The target was a DUF4878 domain-containing protein from Bacteroidota, possibly a single domain of it, with this sequence: MKKIIAIAGAALLFVSCSNGPKNTVQNFTENMAKGKVDEAKKYATESTGKLVDFAASVGGTPIEPNYKFEFIKDSIVDNKAWVKFKNQEGKEEEMQVVKIDGKWLVHIDSKK

The starting binder was a 64-residue minibinder of two helices joined by a loop: SEEMRAIEAELDALRVRLAKEAIDKQKAKGPLTGSDFLRILREVEDKAQARRRELEAELAARNQ

Structure prediction before any mutation:
Amino acid sequence: MKKIIAIAGAALLFVSCSNGPKNTVQNFTENMAKGKVDEAKKYATESTGKLVDFAASVGGTPIEPNYKFEFIKDSIVDNKAWVKFKNQEGKEEEMQVVKIDGKWLVHIDSKK
Amino acid sequence: SEEMRAIEAELDALRVRLAKEAIDKQKAKGPLTGSDFLRILREVEDKAQARRRELEAELAARNQ
């Protein structure tokens, strides 16, 4: 019984692709585009969510309700990943996500 | 500590001011895009972290 439970648990832990970097960035960007800041923050680190709140407080969240997330590729190294996608202008963007407590979260980092 | 809370509060005030300035400047040129938004957030955080390093250095100098 213990071995069966451990195997099942391990298999669930390795199904991270269904809730991986791509889905995190999709949910963050689509919710932001709809003006759903509180929903978008669920897909961001605490520090990034705070930064988004600062921008929202000064009316700086771009609204594009018809935006559809368009995935290009991601690169995953340990607990960090970078997701490339097309924004609403058709321009390539790259967004960093970090894995914290088993969850991938958008993280805005300083260049330094 | 109380000194670290003061630093955090100063950085938050700085982030709000920088975000407002950058967003207002960009909106004067046209509607804010998703690319503008992301670039502005990165720039704000870059400047906030540079300021944090200054404040932490000042605190360390006072406590030597």

The site on the target comprised a largely hydrophobic helical surface from K50 to V58, the following loop from G59 to Y67, and a neighbouring helical patch around T29, M32 and A33. Strand residues including E93 to M95 and the tail from I108 to K112 completed it. All structures and binding outcomes described here were computed, and none was measured experimentally. Mutations were made only in the binder, each time on the best design so far.

The first design combined R15→P, in the first helix, with T33→I, in the loop. R15 had rested against target L51 and F54, and T33 against target E89. Predicted binding was greatly diminished, and the starting binder was retained. The mutant could not be placed reliably on the target. Proline probably disrupted the helix, although its effect was not separated from that of T33→I.

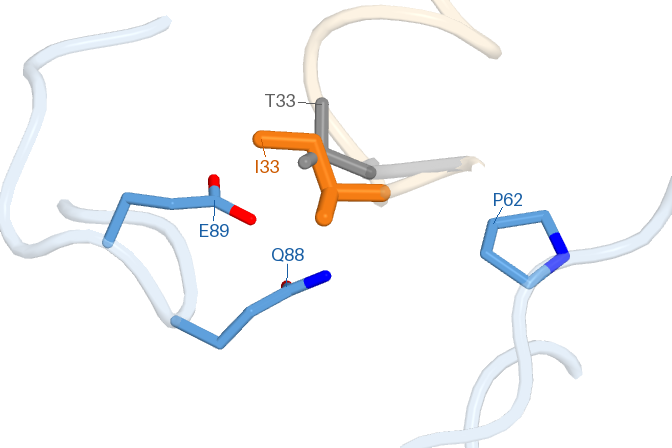
T33→I overlaid on the earlier pose near target P62, Q88 and E89, with the old side chain gray, the new one orange and target residues blue. In every panel, a dashed line is a polar contact in that particular model; the text follows the consensus of the predictions, so the two can differ.

R15→F and K20→Y replaced first-helix residues that touched target L51 and F54, and target V58, respectively. The expected affinity fell far below that of the starting binder. No dependable binding mode emerged. The flexible stems of arginine and lysine may have fitted this surface better than rigid rings, but neither mutation was tested alone.

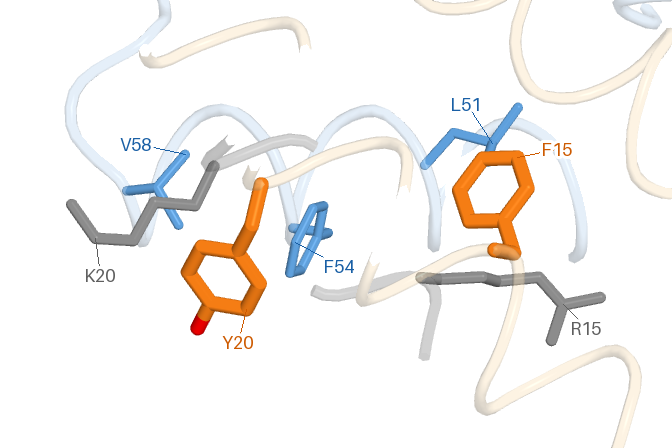
R15→F and K20→Y beside target L51, F54 and V58.

I23→V and L32→V shortened a first-helix residue lying against target A55 and G60 and a loop residue also touching G60. This variant was predicted to bind more tightly and became the best design so far. V23 met target V58 and G60, while V32 skimmed the target loop. Binder F37 gained target V52, and binder R42 gained target I108. One or both smaller side chains probably let the binder settle more closely.

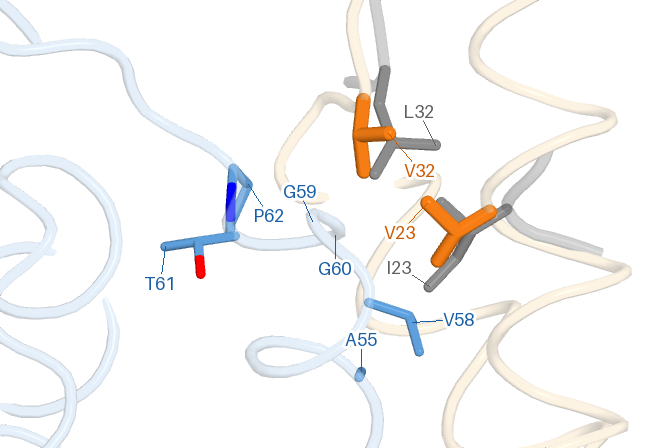
I23→V and L32→V with target A55 and V58 through P62.

The next design paired R15→V, at the contact with target L51 and F54, with V23→Y, at the contact with target V58 and G60. Bearing both, the binder was modelled to bind less strongly. V15 kept only F54. Y23 reached target A55 and G59 and hydrogen-bonded to the G60 backbone, but binder K27 lost its bond to G59. Reduced coverage at position 15 or crowding at 23 could have been responsible.

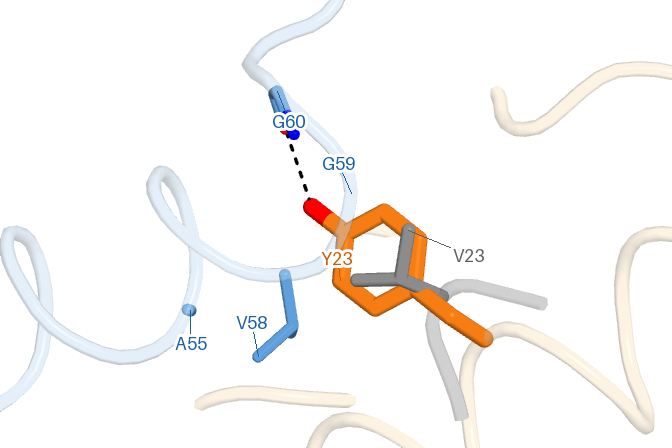
V23→Y beside target A55, V58, G59 and G60.

A19→L enlarged a first-helix residue that only grazed target F54, A55 and V58. Introducing it left predicted binding about the same, and it was not kept. L19 lay against F54 and A55, and binder G34 and S35 formed hydrogen bonds to target E89. Binder F37 lost target V52, A55 and G60, so gains and losses may have cancelled.

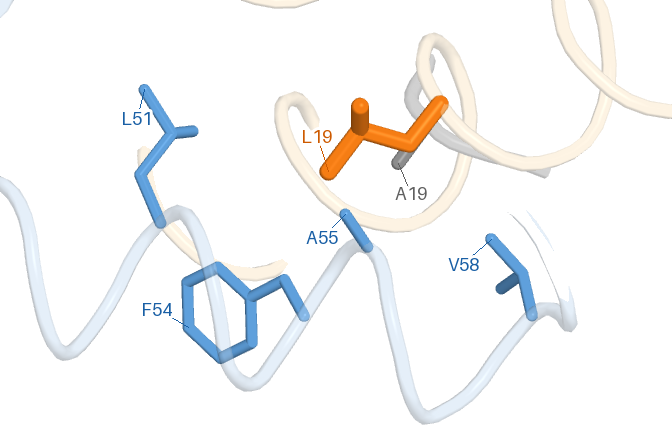
A19→L among target L51, F54, A55 and V58.

A19→R changed the same alanine, together with G34→L at the start of the second helix, where glycine lightly brushed target P62 and Q88. Carrying both, the binder was severely impaired in computed binding. L34 reached target T29, P62 and Y67, with a backbone hydrogen bond to E64, and R19 touched target F54. However, binder D12 lost target K50 and F54, and binder R15 lost target L51. The arginine may have displaced the first helix, though the pairing left this uncertain.

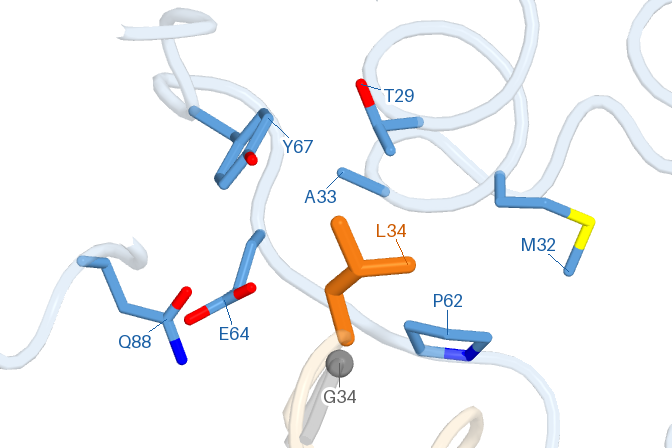
G34→L with target T29, M32, A33, P62, E64 and Y67.

D12→L replaced a first-helix aspartate that formed a salt bridge with target K50 and leaned on F54. The mutant's predicted binding was sharply reduced. It had no reliable placement on the target. Because leucine cannot pair with a lysine charge, the result suggested that the salt bridge helped position this helix.

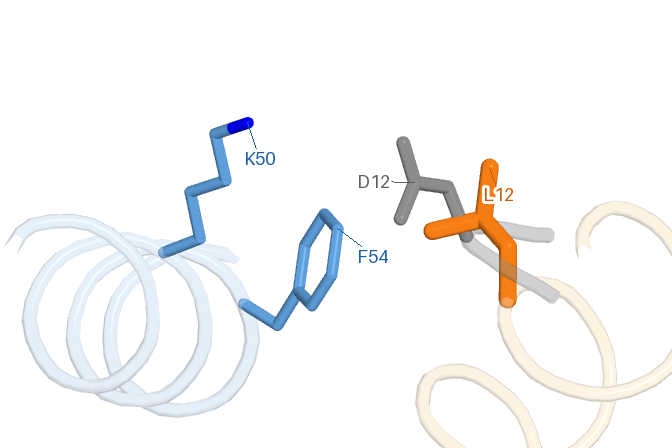
D12→L beside target K50 and F54.

A28→E altered a first-helix position with no persistent target contact, and V32→L restored leucine where valine skimmed target G60 to I63. The predicted affinity trailed that of the best design so far. E28 remained off the interface, and L32 only grazed target G60 and P62. A preference for valine at position 32 was plausible, but the added charge could also have mattered.

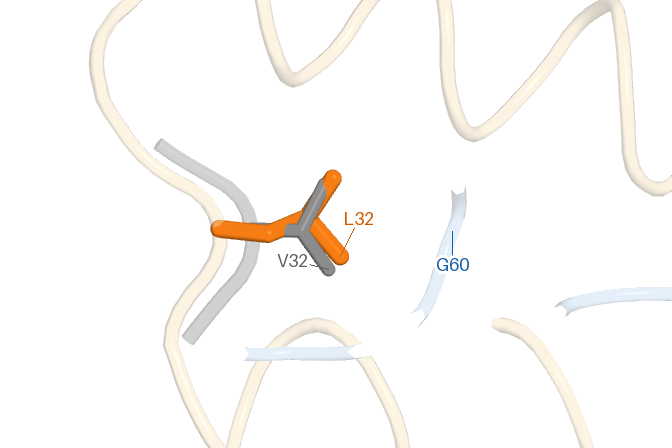
V32→L near target G60.

In the second helix, D46→Q was combined with R53→Y. D46 had touched target S110 and K111 and hydrogen-bonded to the K111 backbone, while R53 had brushed target K112. This variant was expected to bind less tightly. Q46 retained only S110, and Y53 made no lasting contact. Loss of the hydrogen bond to the target's tail was a likely contributor.

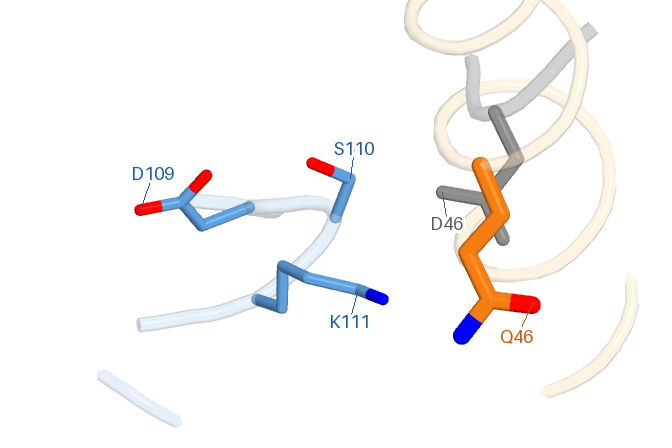
D46→Q beside target D109, S110 and K111.

V23→I and D46→E each added one carbon, at the contacts with target V58 and G60 and with target S110 and K111, respectively. With these mutations, the binder was predicted to bind much less strongly. I23 added target A55, but E46 lost K111, and binder K27 lost its bond to target G59. Both positions may have been sensitive to side-chain length, although their effects were not separated.

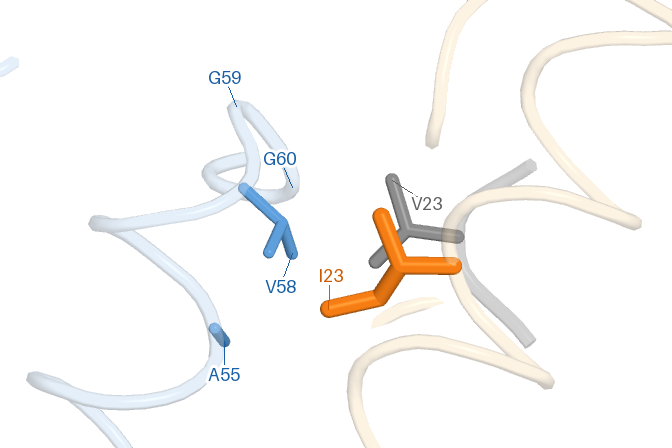
V23→I with target A55, V58, G59 and G60.

D24→E lengthened a first-helix residue that had no regular contact with the target. The mutation lowered computed binding. E24 also stayed off the interface. Elsewhere, binder R42 traded target I108 for a salt bridge with E93, among other shifts, but the contacts did not clearly explain the decline.

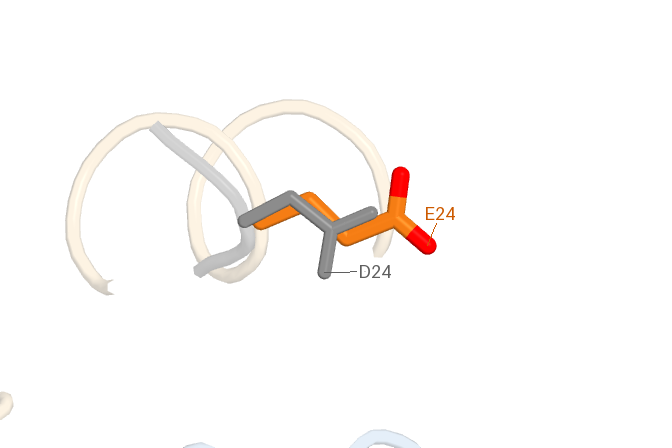
D24→E, with no target residue near enough to be drawn.

V23→F placed an aromatic ring where valine met target V58 and G60. Relative to the best design so far, the binder was impaired in predicted binding. F23 added target A55, but the hydrogen bond from binder K27 moved from target G59 to V58, and binder F37 lost target G60. This single mutation supported the inference that bulk at position 23 disturbed neighbouring contacts.

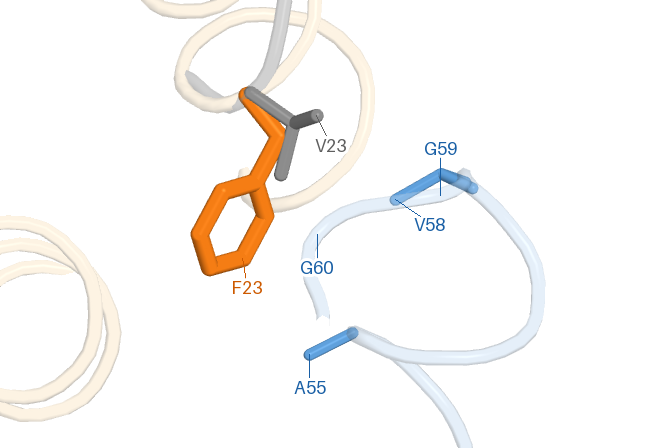
V23→F beside target A55, V58, G59 and G60.

K27→W replaced the first-helix lysine that hydrogen-bonded to the backbone of target G59. Modelled binding was diminished. W27 kept that bond, while binder F37 lost target V52, A55 and G60. The same losses had been tolerated with A19→L, so they were an incomplete explanation, and the ring's bulk or the missing charge may have contributed.

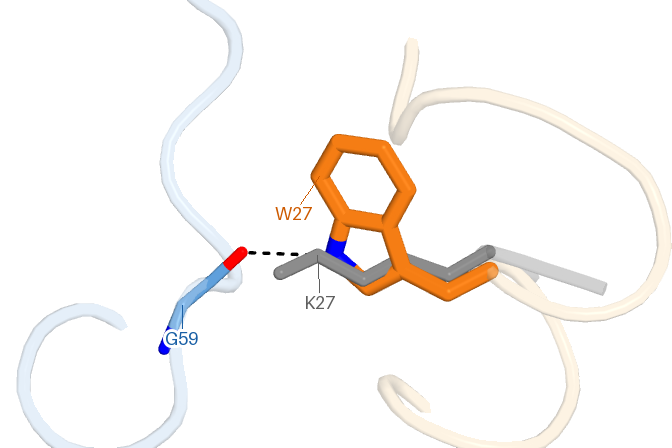
K27→W next to target G59.

G34→I added a branched hydrophobic side chain where glycine had made only glancing contact with target P62 and Q88. The predicted affinity exceeded that of the best design so far, and the mutation was carried forward. I34 nestled among target T29, M32, A33, P62 and Y67, with a backbone hydrogen bond to E64. Binder V32 now lay against target P62 and formed a backbone-to-backbone bond with I63, and binder T33 met target E64. Filling this largely nonpolar patch probably anchored the binder's loop. Leucine had made similar contacts, which cast further suspicion on A19→R in that earlier design.

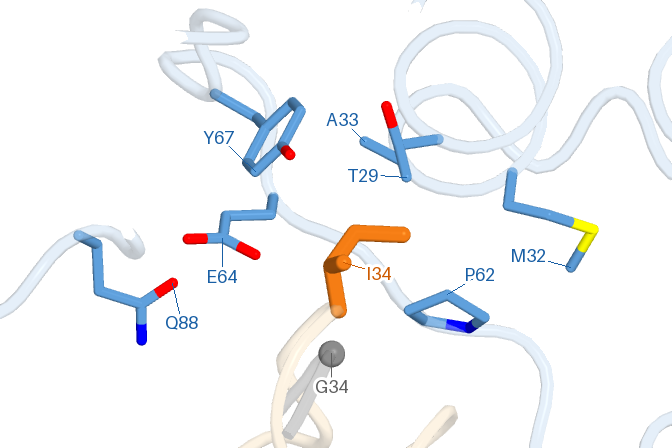
G34→I with target T29, M32, A33, P62, E64 and Y67.

V32→K changed the loop valine that now engaged target P62 and I63. This variant was computed to bind far less tightly than the I34 design. K32 only brushed target I63 and E64, the backbone pairing disappeared, and binder K27 lost its bond to target G59. Valine, which favors an extended backbone, probably held the two loops in register better than lysine.

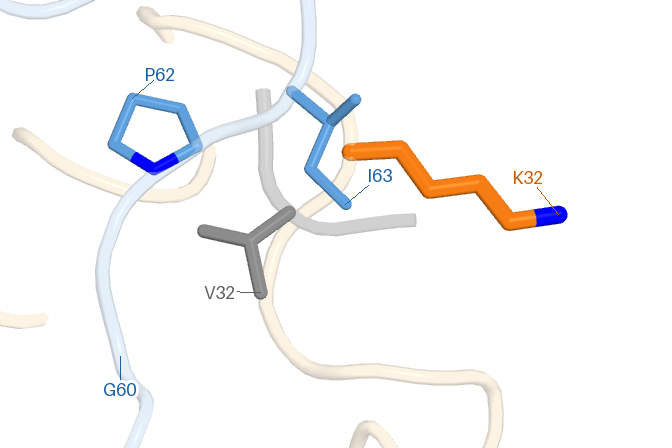
V32→K near target G60, P62 and I63.

V23→A trimmed the residue touching target V58 and G60, while R53→K altered a marginal contact with target S110 and K112. Bearing both, the binder was predicted to bind with about unchanged strength, and neither was kept. A23 just reached G60, K53 had no stable contact, and binder F37 exchanged target A55 and G60 for F28 and T61. Position 23 appeared to tolerate shrinking better than enlargement.

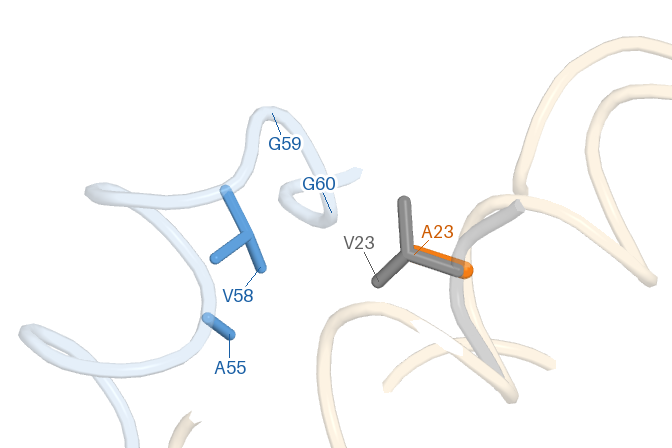
V23→A beside target A55, V58, G59 and G60.

R42→M replaced a second-helix arginine that hydrogen-bonded to the backbone of target E94. Introducing it left expected binding essentially intact, and arginine was retained. M42 rested on target M95, and binder E45 gained target I108. The new packing may have compensated for the lost hydrogen bond.

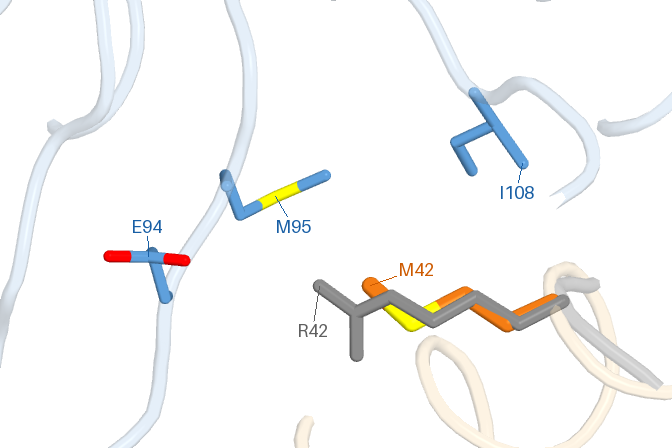
R42→M with target E94, M95 and I108.

F37→M was paired with D46→E in the second helix. F37 had spanned target M32, V52, A55, G60 and P62, and D46 had bonded to the target K111 backbone. Carrying both, the binder was weaker in predicted binding than the best design so far. M37 lost A55 and G60, and E46 merely grazed target S110. Either the narrower hydrophobic coverage or the lost hydrogen bond could have accounted for this.

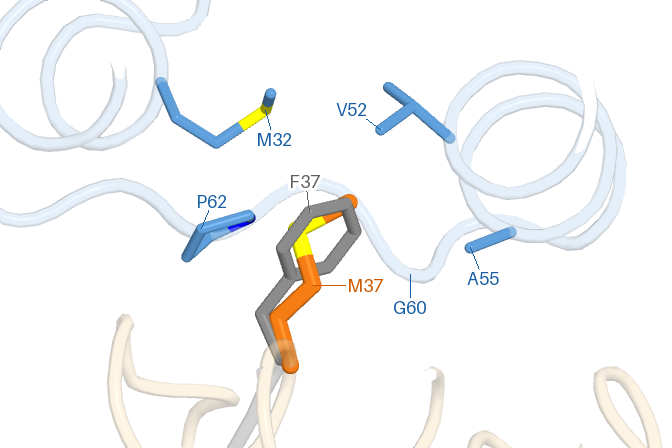
F37→M among target M32, V52, A55, G60 and P62.

R15→M changed the contact with target L51 and F54, and L41→F enlarged a second-helix residue seated on target L51, V52 and I108. The mutant's computed binding was diminished. M15 kept only F54, while F41 left V52 and I108 for target F54, A55, V58 and G60. Binder D12 also lost its salt bridge with target K50. The larger ring, the missing arginine or both may have shifted the first helix.

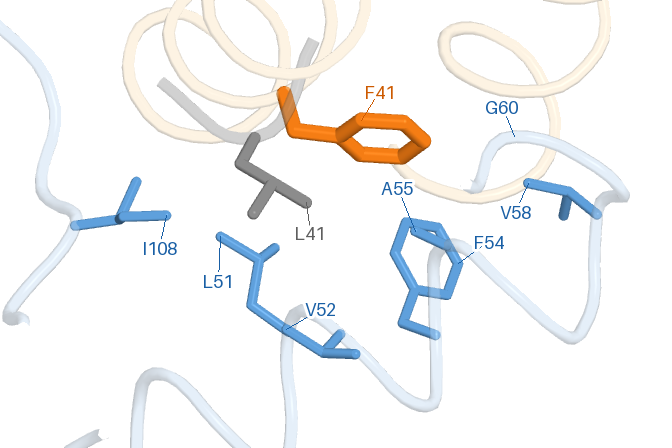
L41→F with target L51, V52, F54, A55, V58, G60 and I108.

The best design overall carried I23→V, L32→V and G34→I. It had a confidently modelled interface and was predicted to bind far better than the starting binder. Its sequence was: SEEMRAIEAELDALRVRLAKEAVDKQKAKGPVTISDFLRILREVEDKAQARRRELEAELAARNQ

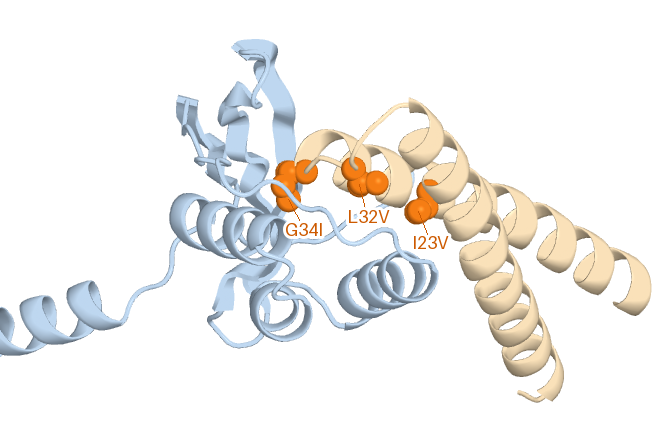
The whole final complex, with the target pale blue, the binder pale orange and side chains that differ from the start as orange spheres.

Taken together, the predictions favored a binder with a closely fitted hydrophobic centre: isoleucine at position 34 against target T29, M32, A33, P62 and Y67, phenylalanine at 37 spanning the target's helical surface and loop, and leucine at 41 on target L51, V52 and I108. Beside the target loop, they favored a small residue at binder position 23 and valine at 32, with its backbone paired to target I63.

Around this centre, the favored designs kept binder D12 paired with target K50, binder R15 across target L51 and F54, and binder K27 and D46 bonded to the backbones of target G59 and K111. Leucine at binder position 19 and methionine at 42 were tolerated without predicted gain. The predictions disfavored aromatic bulk at 23 or 27, lysine at 32, leucine at 12 and, for unclear reasons, glutamate at 24. Replacing binder R15, F37, L41 or D46 also accompanied weaker predicted binding, although each was changed only alongside another mutation.